Researcher: The target is a LuxR-family transcriptional regulator from Spirosoma, possibly one domain of it: MQPDLSILSLQQKDIMRLLAKGLTDAAIATRLSLSVAVVLAHKQQMVDKLGLTDMAELTRISANVYL
The starting binder is a nanobody of 126 residues: DVQLVESGGGLVQAGGSLRVSCAASGRTFSIVLMGWFRQAPGKEREFVAAIVGPGGTTYYADSVKGRFTISRDSAKNTVYLQMNSLKPEDTAVYYCAAIRLPSGSSSYDLIVEDYWGQGTQVTVSS

Predicted complex (target, then binder):
């Protein structure tokens, strides 16, 4: 159960690391100098790329990968 | 490119309702997200609502949850924002936004393309 992170962009990996740390979408947007909408768009693309069902699974997998 | 045209703004009394719409044209098939932001005079532009992905998952700012509803007519590439129980604090210019992300290549950081309409004024009188 190891996701293939090579299919993610550098910015998407940054978002994944911040999700693992428990940051909200608003906090991620502030940290990365992005709008919340851009963060949401990236999260949806990551869900699609990794074959996940929803954003909660993305957060859970992010924690598993990065602790 | 993508062009966004907002419509439906206006003046409404507190407690009233208003529906704004945003039609997208151009290279719309790769849009991942459409949504709404608003900006009141002297304040920063703030997120209001978005509809994301082919499944149409919706997101709302806390300040509008339960009062505003975003919806999409995919055949017309149009999103709507139904605004109910309006308050004077909702007075702002409402901007439609659309986001395209590159498809296919996952190894490159490609430029995120965000598109903005010119905005539509919503004024809520007390």
């Amino acid at each position: 159960m190891q996701p293939d992170l090579s299919i993610l962009s550098l910015q998407q990996k940054d978002i994944m690391r911040l999700l693992a740390k428990g940051l909200t979408d608003a906090a991620i947007a502030t940290r990365l100098s992005l709008s919340v909408a851009v963060v949401l768009a990236h999260k949806q693309q990551m869900v699609d790329k990794l074959g996940l069902t929803d954003m909660a699974e993305l957060t859970r997998i992010s924690a598993n990968v990065y602790l | 490119d993508v062009q966004l045209v907002e419509s439906g703004g206006g003046l409404v009394q507190a407690g009233g309702s208003l529906r704004v719409s945003c039609a997208a044209s151009g290279r719309t098939f790769s849009i991942v997200l459409m949504g709404w932001f608003r900006q009141a005079p002297g304040k920063e532009r703030e997120f209001v609502a978005a509809i994301v992905g082919p499944g149409g998952t919706t997101y709302y700012a806390d300040s509008v949850k339960g009062r505003f509803t975003i919806s999409r007519d995919s055949a017309k590439n149009t999103v709507y924002l139904q605004m109910n129980s309006l308050k004077p604090e909702d007075t702002a210019v409402y901007y439609c936004a659309a986001i395209r992300l590159p498809s296919g290549s996952s190894s490159y950081d490609l430029i995120v393309e965000d598109y903005w309409g010119q905005g539509t004024q919503v004024t809520v009188s007390s």

Researcher: Where does the nanobody sit, and what holds it there?

Modeller: In the model it covers a mostly helical face of the target, running from Ser6 to Met55. Binder Val32 and Leu33, in CDR1, pack on target Ala41, with Val32 also on Gln44 and Leu33 on Ala37. Framework Phe37 adds to Ala37. In CDR2, Val52 meets Gln44 and Tyr59 covers Leu40 and Met55. In CDR3, Ile99 sits on Ala37, Val38 and Ala41, Leu101 on Ala41, His42 and Gln45, and Val112 on Val38, while the backbone of Pro102 hydrogen-bonds to Gln45. Numbers run sequentially along each chain, not by an antibody scheme. Structures and verdicts alike are computed: the binding calls come from scoring predicted complexes, not from measurement.

Researcher: Take two CDR3 substitutions, I99S + P102L. If this variant were made, would it lose grip on the target?

Modeller: Yes, its grip is predicted to loosen greatly, so the starting design stays the reference. Ile99 packs on target Ala37, Val38 and Ala41, and Pro102 offers its backbone hydrogen bond to Gln45. The variant has no reliably predicted pose, so its new contacts can't be read. Small, polar Ser99 probably gives those three nonpolar residues too little to pack against, though P102L changes alongside it.

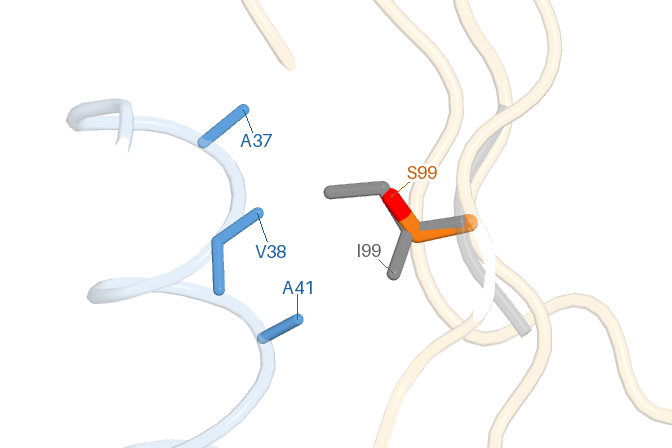
Close-up of I99S laid onto the earlier pose, with the old side chain gray, the new one orange and target Ala37, Val38 and Ala41 blue. In every panel, a dashed line is a polar contact in that particular model; the text counts only contacts that most of the models share.

Researcher: Will the target be bound less tightly after P102V + S107G, both in CDR3?

Modeller: Yes, less tightly, the prediction says, and the reference doesn't change. Pro102 has its backbone bond to target Gln45; Ser107 has no lasting contact. The variant's placement is too uncertain to show what replaces them. Glycine may make the loop more flexible, but nothing here separates the two substitutions.

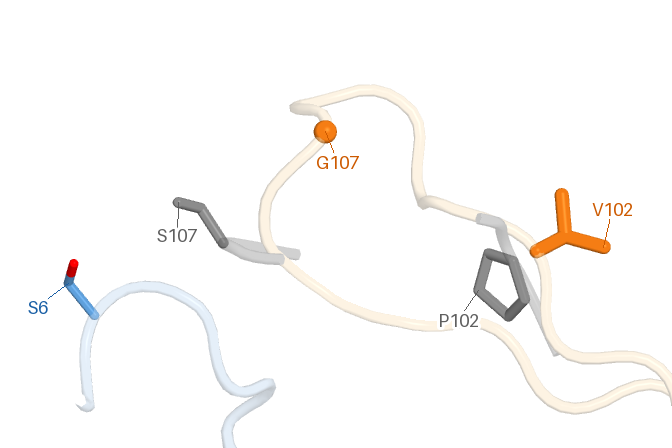
Close-up of S107G and P102V laid onto the earlier pose, near target Ser6.

Researcher: Where does T57S + P102Y + Y108S + V112I land relative to the reference? Position 57 is in CDR2, the others in CDR3.

Modeller: On par, by the prediction, so the reference is kept. The binder shifts on the target. Residue 57 has no steady contact before or after, and Tyr102 lacks the bond Pro102 makes to Gln45. Ser108 brushes Ser6 to Ser9, where Tyr108 has no steady contact. Residue 112 moves from Val38 to His42, and Leu101 gives up His42. Framework Phe47 gains Val36 and Leu40, and Leu110 gains Gln45. Gains and losses may roughly cancel.

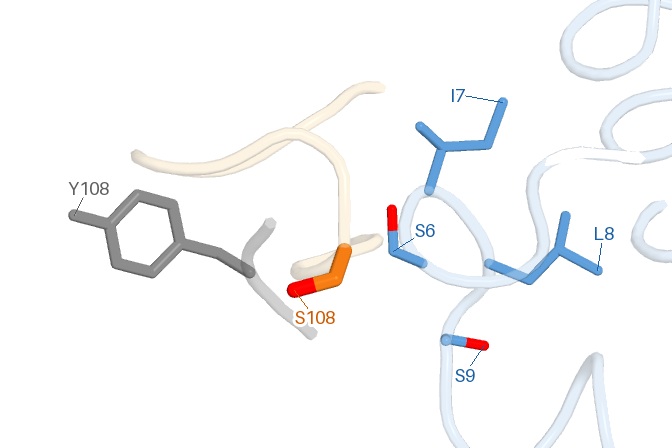
Close-up of Y108S, with the old binder laid onto the new pose, beside target Ser6, Ile7, Leu8 and Ser9.

Researcher: Now one substitution per loop: V32I in CDR1, G55K in CDR2 and Y108N in CDR3. If this variant were made, would it lose grip on the target?

Modeller: No, its grip is predicted to tighten, and it becomes the reference. Ile32 keeps Val32's contacts with target Ala41 and Gln44 and adds Gln45. Gly55 touches nothing steadily, whereas the Lys55 side chain hydrogen-bonds to the backbone of Thr53. Asn108 only grazes Ser9, and Phe47 gains Val36. The larger Ile32 and the longer, polar Lys55 plausibly both help, but their shares can't be told apart.

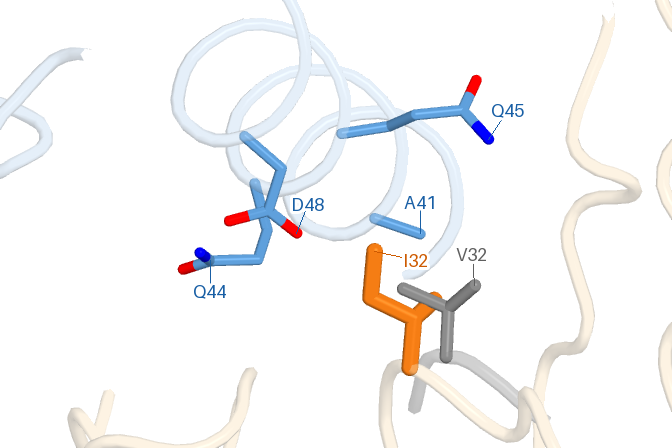
Close-up of V32I beside target Ala41, Gln44, Gln45 and Asp48.

Researcher: Will the target be bound less tightly after G53R in CDR2 plus S106E + S107G in CDR3?

Modeller: Yes, far less tightly in the prediction, and the reference stands. Gly53 lightly touches target Gln44, Ser106 lightly touches Ile7 and Leu8, and Ser107 now shares a backbone-to-backbone hydrogen bond with Leu10. No trustworthy pose emerges for the variant. Two charged side chains arrive where small residues sit close to the target, which may be hard to accommodate; S107G could also contribute.

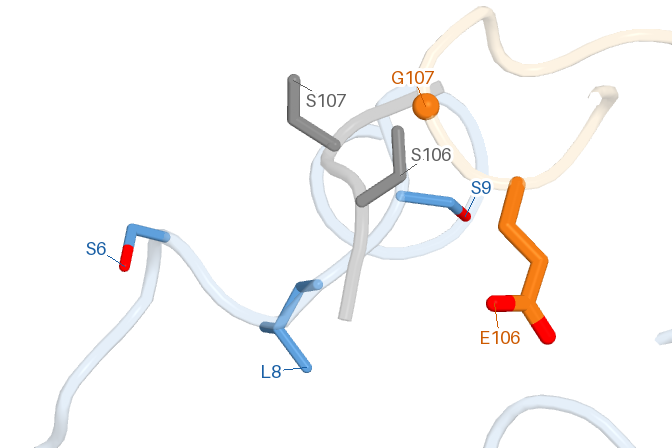
Close-up of S107G and S106E near target Ser6, Leu8 and Ser9.

Researcher: Where does S105P + L110I, both in CDR3, land relative to the reference?

Modeller: Far above it, by the prediction, and it becomes the reference. Ser105 makes light contact with target Ser6 and Ile7; Pro105 makes none that lasts. Leu110 skims Ser9, Gln12, Gln45 and Lys49, while Ile110 packs firmly on Ser9 and His42. Asn108 gains Ile7 and a side-chain hydrogen bond to the backbone of Ser6, and Leu33 trades Leu40 for Ala41. Asp109 loses its bonds to the backbones of Leu10 and Gln11. Proline's rigidity may steady the loop, but the two substitutions aren't separated.

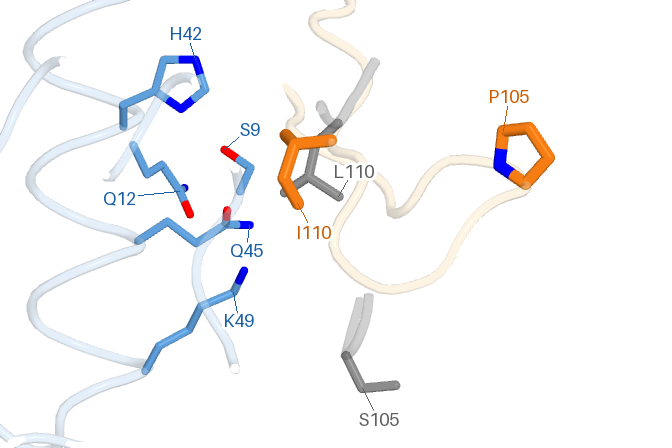
Close-up of L110I and S105P near target Ser9, Gln12, His42, Gln45 and Lys49.

Researcher: Next come T57S in CDR2 and P102V + D109S + D114I in CDR3. If this variant were made, would it lose grip on the target?

Modeller: No, its grip is predicted to tighten, and it becomes the reference. None of the four original residues has a steady contact at this stage, and only Ile114 gains one, a light touch on target Val38. Meanwhile Leu33 loses Ala41, Leu101 loses a backbone bond to Gln45, and Asn108 loses Ile7. The contacts don't explain the improvement. Removing two negative charges may matter, but that is a guess.

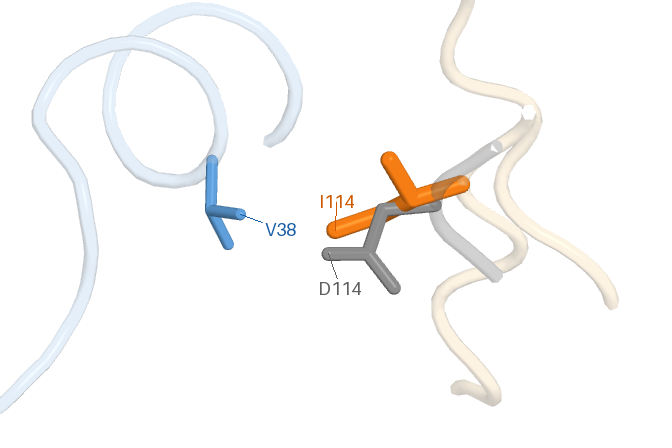
Close-up of D114I beside target Val38.

Researcher: Will the target be bound less tightly after I32P in CDR1 plus I99F + L101E + I110V in CDR3?

Modeller: Yes, far less tightly, the model predicts, so the reference holds. Ile32 packs on target Ala41, Gln44 and Gln45; Ile99 on Ala37, Val38 and Ala41; Leu101 on Ala41, His42 and Gln45; and Ile110 on His42. The variant can't be placed with confidence. Four contact residues change at once, so blame can't be divided, though a charged Glu101 is a poor match for nonpolar Ala41.

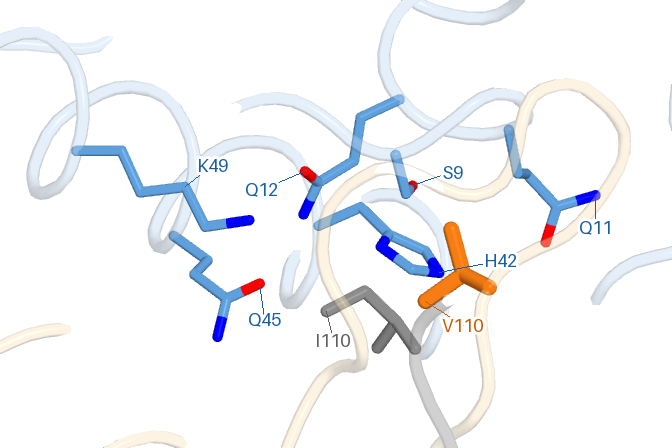
Close-up of I110V laid onto the earlier pose, near target Ser9, Gln11, Gln12, His42, Gln45 and Lys49.

Researcher: Where does I32V + L33Y in CDR1, with P54L in CDR2 and L101F in CDR3, land relative to the reference?

Modeller: Far below it in the prediction; the reference is unchanged. Val32 only skims target Ala41 and Gln45, where Ile32 packs on both and on Gln44. Tyr33 keeps Leu33's contact with Ala37, and Phe101 keeps all of Leu101's. Leu54 replaces a light touch on Gln44 with packing on Asp48 and a backbone bond to it, and Val52 gains Leu40. But Phe37 loses Ala37, Phe47 loses Val36 and Ile110 loses His42. The smaller Val32 and these losses elsewhere probably outweigh the gains.

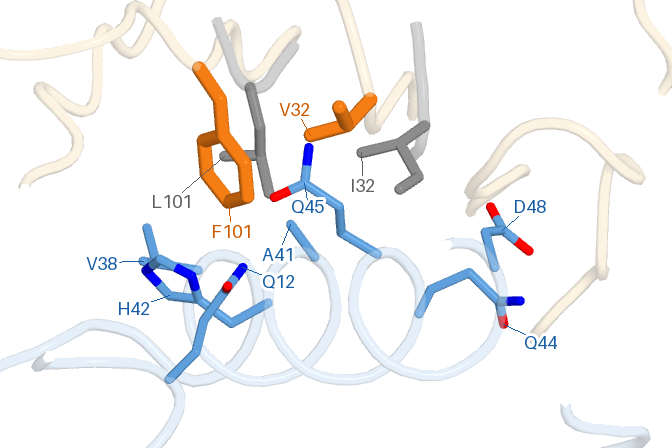
Close-up of L101F and I32V near target Gln12, Val38, Ala41, His42, Gln44, Gln45 and Asp48.

Researcher: Consider three CDR2 substitutions, G53F + K55R + Y59K. If this variant were made, would it lose grip on the target?

Modeller: Yes, its grip is predicted to loosen greatly, and the reference remains. Phe53 touches target Gln44 as lightly as Gly53 does. Arg55 only grazes Thr53, losing Lys55's side-chain bond to that backbone. Tyr59 packs on Leu40 and Met55; Lys59 keeps Leu40, loses Met55 and gains a salt bridge with Asp25. That new charge pairing apparently doesn't make up for what is lost.

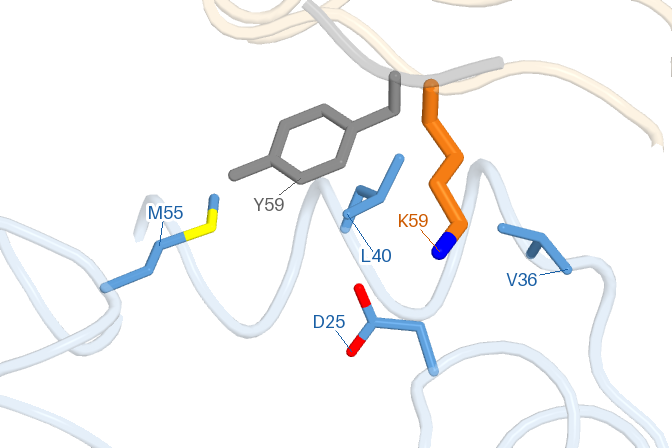
Close-up of Y59K near target Asp25, Val36, Leu40 and Met55.

Researcher: Will the target be bound less tightly after I32K in CDR1 plus P54D + Y59K in CDR2?

Modeller: Yes, far less tightly, according to the prediction, and the reference stays put. Lys32 still packs on target Ala41 and Gln45 and forms a salt bridge with Asp48, but it loses Gln44. Asp54 drops Pro54's slight touch on Gln44. Lys59 keeps Leu40 but not Met55. Lysine is a charged substitute for nonpolar Ile32, which may cost more than the salt bridge returns.

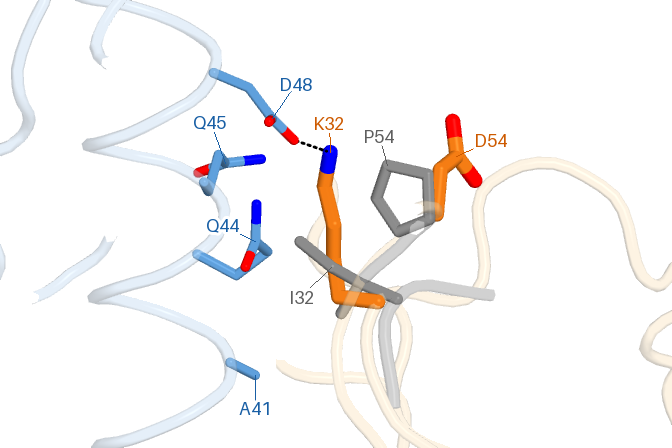
Close-up of I32K and P54D near target Ala41, Gln44, Gln45 and Asp48.

Researcher: Where does G53P + Y59S in CDR2, with N108Q in CDR3, land relative to the reference?

Modeller: Far below it, by the prediction, so nothing carries forward. Pro53 keeps the light touch on target Gln44. Ser59 holds Leu40 but loses Met55. Asn108 grazes Ser6 and Leu8 to Leu10, while Gln108 packs on Leu10, shares a backbone-to-backbone bond with it and hydrogen-bonds to Lys13. Leu33 also gains Ala41. Ser59 is much smaller than tyrosine, which probably explains the lost Met55 contact.

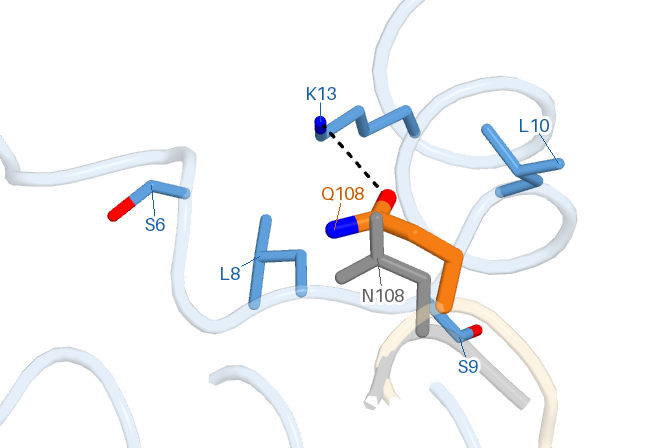
Close-up of N108Q near target Ser6, Leu8, Ser9, Leu10 and Lys13.

Researcher: Try A50Y + Y59R in CDR2 with L101A + I114R in CDR3. If this variant were made, would it lose grip on the target?

Modeller: Yes, its grip is predicted to loosen greatly, leaving the reference as it is. Ala50 sits lightly against target Leu40, Tyr59 packs on Leu40 and Met55, Leu101 on Ala41, His42 and Gln45, and Ile114 brushes Val38. The variant's pose is too unsure to interpret. Ala101 has much less side chain to pack with, and Arg114 puts charge near a nonpolar valine; either could hurt.

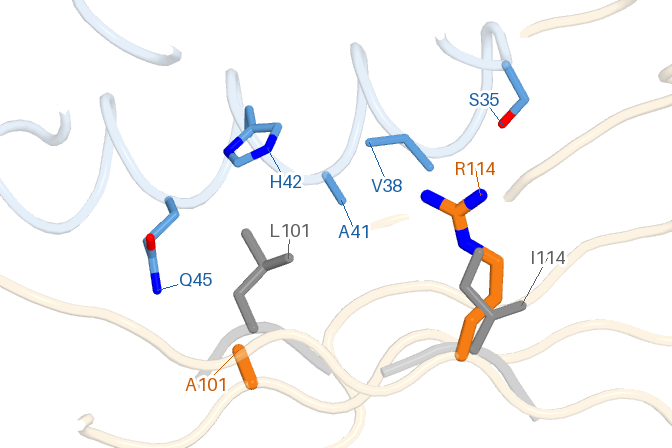
Close-up of L101A and I114R laid onto the earlier pose, near target Ser35, Val38, Ala41, His42 and Gln45.

Researcher: Will the target be bound less tightly after G53P in CDR2 plus L101F + N108Q in CDR3?

Modeller: Yes, far less tightly in the model's estimate; the reference is retained. Pro53 loses Gly53's light touch on target Gln44. Phe101 matches Leu101's contacts with Ala41, His42 and Gln45. Gln108 gains packing on Leu10, a backbone-to-backbone bond with it, and side-chain bonds to Lys13 and the Ser6 backbone. Leu33 gains Ala41, but Ile110 loses His42. The added contacts don't account for so large a drop.

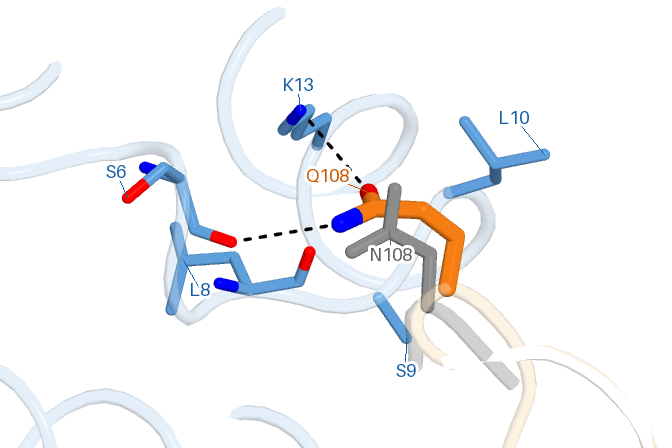
Close-up of N108Q, here alongside L101F, with target Ser6, Leu8, Ser9, Leu10 and Lys13.

Researcher: Where does I32V in CDR1 plus Y59L in CDR2 land relative to the reference?

Modeller: Far below it, the prediction says, and the reference persists. Val32 keeps target Ala41 and Gln44 but loses Gln45. Leu59 keeps Leu40 and exchanges Met55 for Val36. Both new side chains are nonpolar but smaller, so reduced reach is a likely reason.

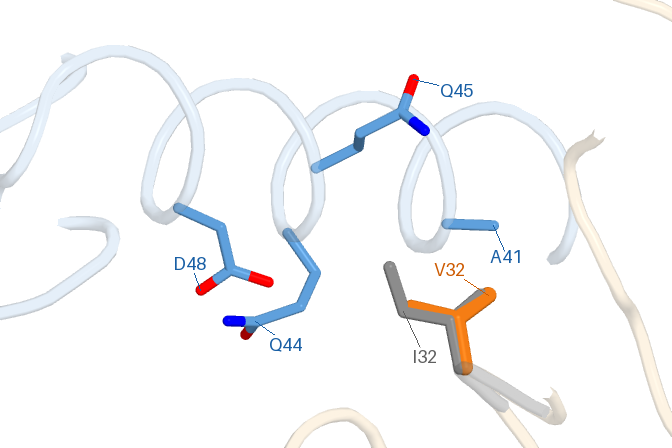
Close-up of I32V beside target Ala41, Gln44, Gln45 and Asp48.

Researcher: Take A50P + Y59W, both in CDR2. If this variant were made, would it lose grip on the target?

Modeller: Yes, its grip is predicted to loosen greatly, and the reference stays. Pro50 keeps Ala50's light touch on target Leu40. Trp59 holds Leu40 but swaps Met55 for Val36, and Leu33 gains Ala41. Tryptophan is aromatic and large, so those traits alone don't seem to replace Tyr59, although A50P may share the blame.

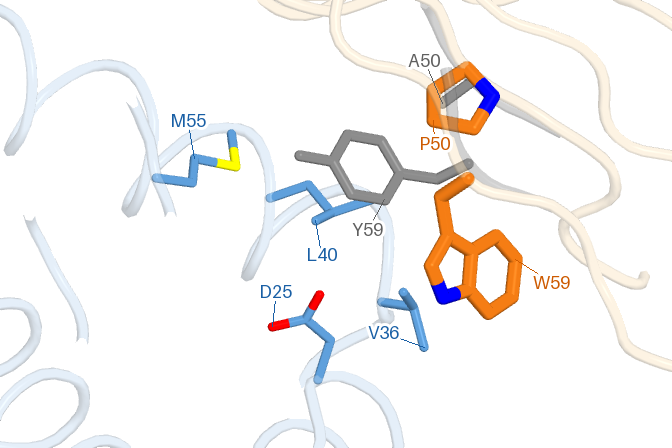
Close-up of Y59W and A50P near target Asp25, Val36, Leu40 and Met55.

Researcher: Will the target be bound less tightly after G53S in CDR2 plus L101W + N108H in CDR3?

Modeller: Yes, far less tightly, as predicted, with no change of reference. Gly53 touches target Gln44 lightly, Leu101 packs on Ala41, His42 and Gln45, and Asn108 skims Ser6 and Leu8 to Leu10. The variant lacks a dependable pose. Bulky Trp101 may not fit where leucine does, but that remains an inference.

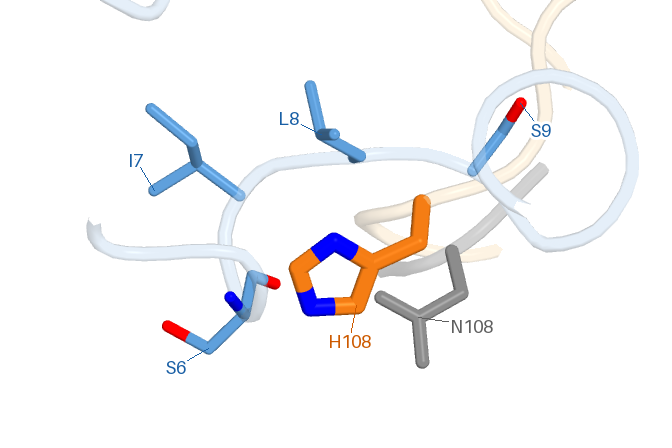
Close-up of N108H near target Ser6, Ile7, Leu8 and Ser9.

Researcher: Where does I32L in CDR1 plus N108Y in CDR3 land relative to the reference?

Modeller: Below it, by the prediction, so the reference is kept. Leu32 holds target Gln44 and Gln45 but loses Ala41. Tyr108 still only grazes Leu8, Ser9 and Leu10, without Ser6. Leucine is as nonpolar as isoleucine but differently branched, so shape may matter at position 32.

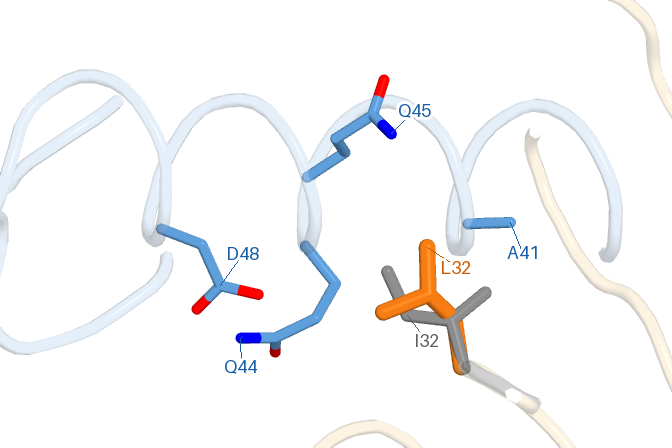
Close-up of I32L beside target Ala41, Gln44, Gln45 and Asp48.

Researcher: Consider Y59F in CDR2 plus I110H in CDR3. If this variant were made, would it lose grip on the target?

Modeller: Yes, its grip is predicted to loosen, and the reference stands. Phe59 keeps both target Leu40 and Met55. His110 keeps His42, packs on Gln45 too, and hydrogen-bonds to Ser9, Gln45 and Lys49; Asn108 gains Leu10. The contact list looks richer, so it doesn't explain the decline. Losing the tyrosine hydroxyl or placing a polar ring at 110 might be costly.

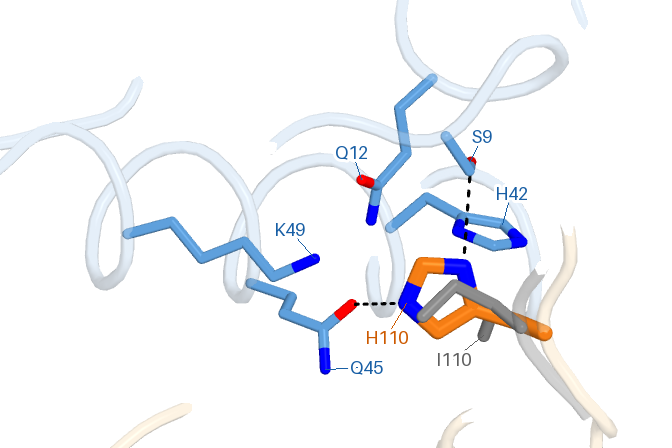
Close-up of I110H near target Ser9, Gln12, His42, Gln45 and Lys49.

Researcher: Which design is best overall?

Modeller: The one carrying V32I, G55K, T57S, P102V, S105P, Y108N, D109S, L110I and D114I, predicted to bind far better than the start.
The best design: DVQLVESGGGLVQAGGSLRVSCAASGRTFSIILMGWFRQAPGKEREFVAAIVGPKGSTYYADSVKGRFTISRDSAKNTVYLQMNSLKPEDTAVYYCAAIRLVSGPSSNSIIVEIYWGQGTQVTVSS

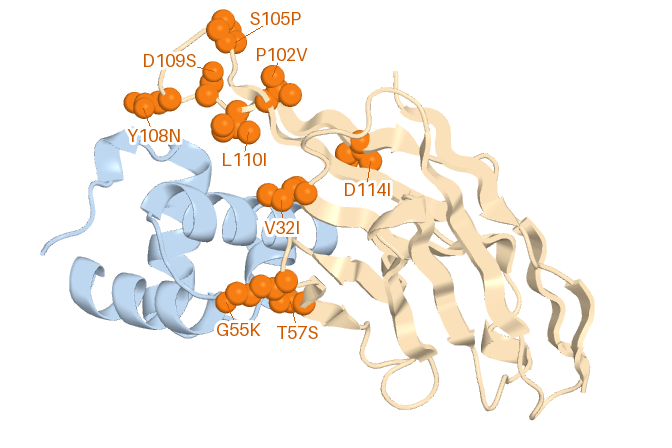
The whole final complex, with the target pale blue, the binder pale orange and the side chains that differ from the start as orange spheres.

Researcher: So what does this target want from a binder?

Modeller: The predictions favor a nonpolar core over target Ala37, Val38 and Ala41, with a few polar contacts at its edge. Ile99 and Leu101 are central: every substitution tried at either falls far behind, always in company with others. Keep them aliphatic, and avoid serine or phenylalanine at 99 and charge, alanine or large aromatics at 101. At 32, isoleucine is favored over valine, leucine, lysine and proline.

Keep Tyr59 over Leu40 and Met55. Lysine, serine, leucine and tryptophan all lose Met55 in the models; phenylalanine keeps it, yet its variant still ranks lower, with I110H as a possible cause. Isoleucine suits 110, near His42, better than the valine or histidine variants suggest for those residues. At 55, lysine is favored for its bond to the Thr53 backbone, which arginine doesn't reproduce.

Small residues look safest at 53, where glycine outranks every variant tried, and Pro54 is also best left alone. Asn108 is favored, even though glutamine makes more contacts. Position 102 is more tolerant, since valine appears in both a losing and a winning variant. Proline at 105 and isoleucine at 114 come with gains, but neither is tested alone. Above all, don't count contacts: new salt bridges and hydrogen bonds repeatedly accompany weaker predicted binding when the nonpolar packing is disturbed.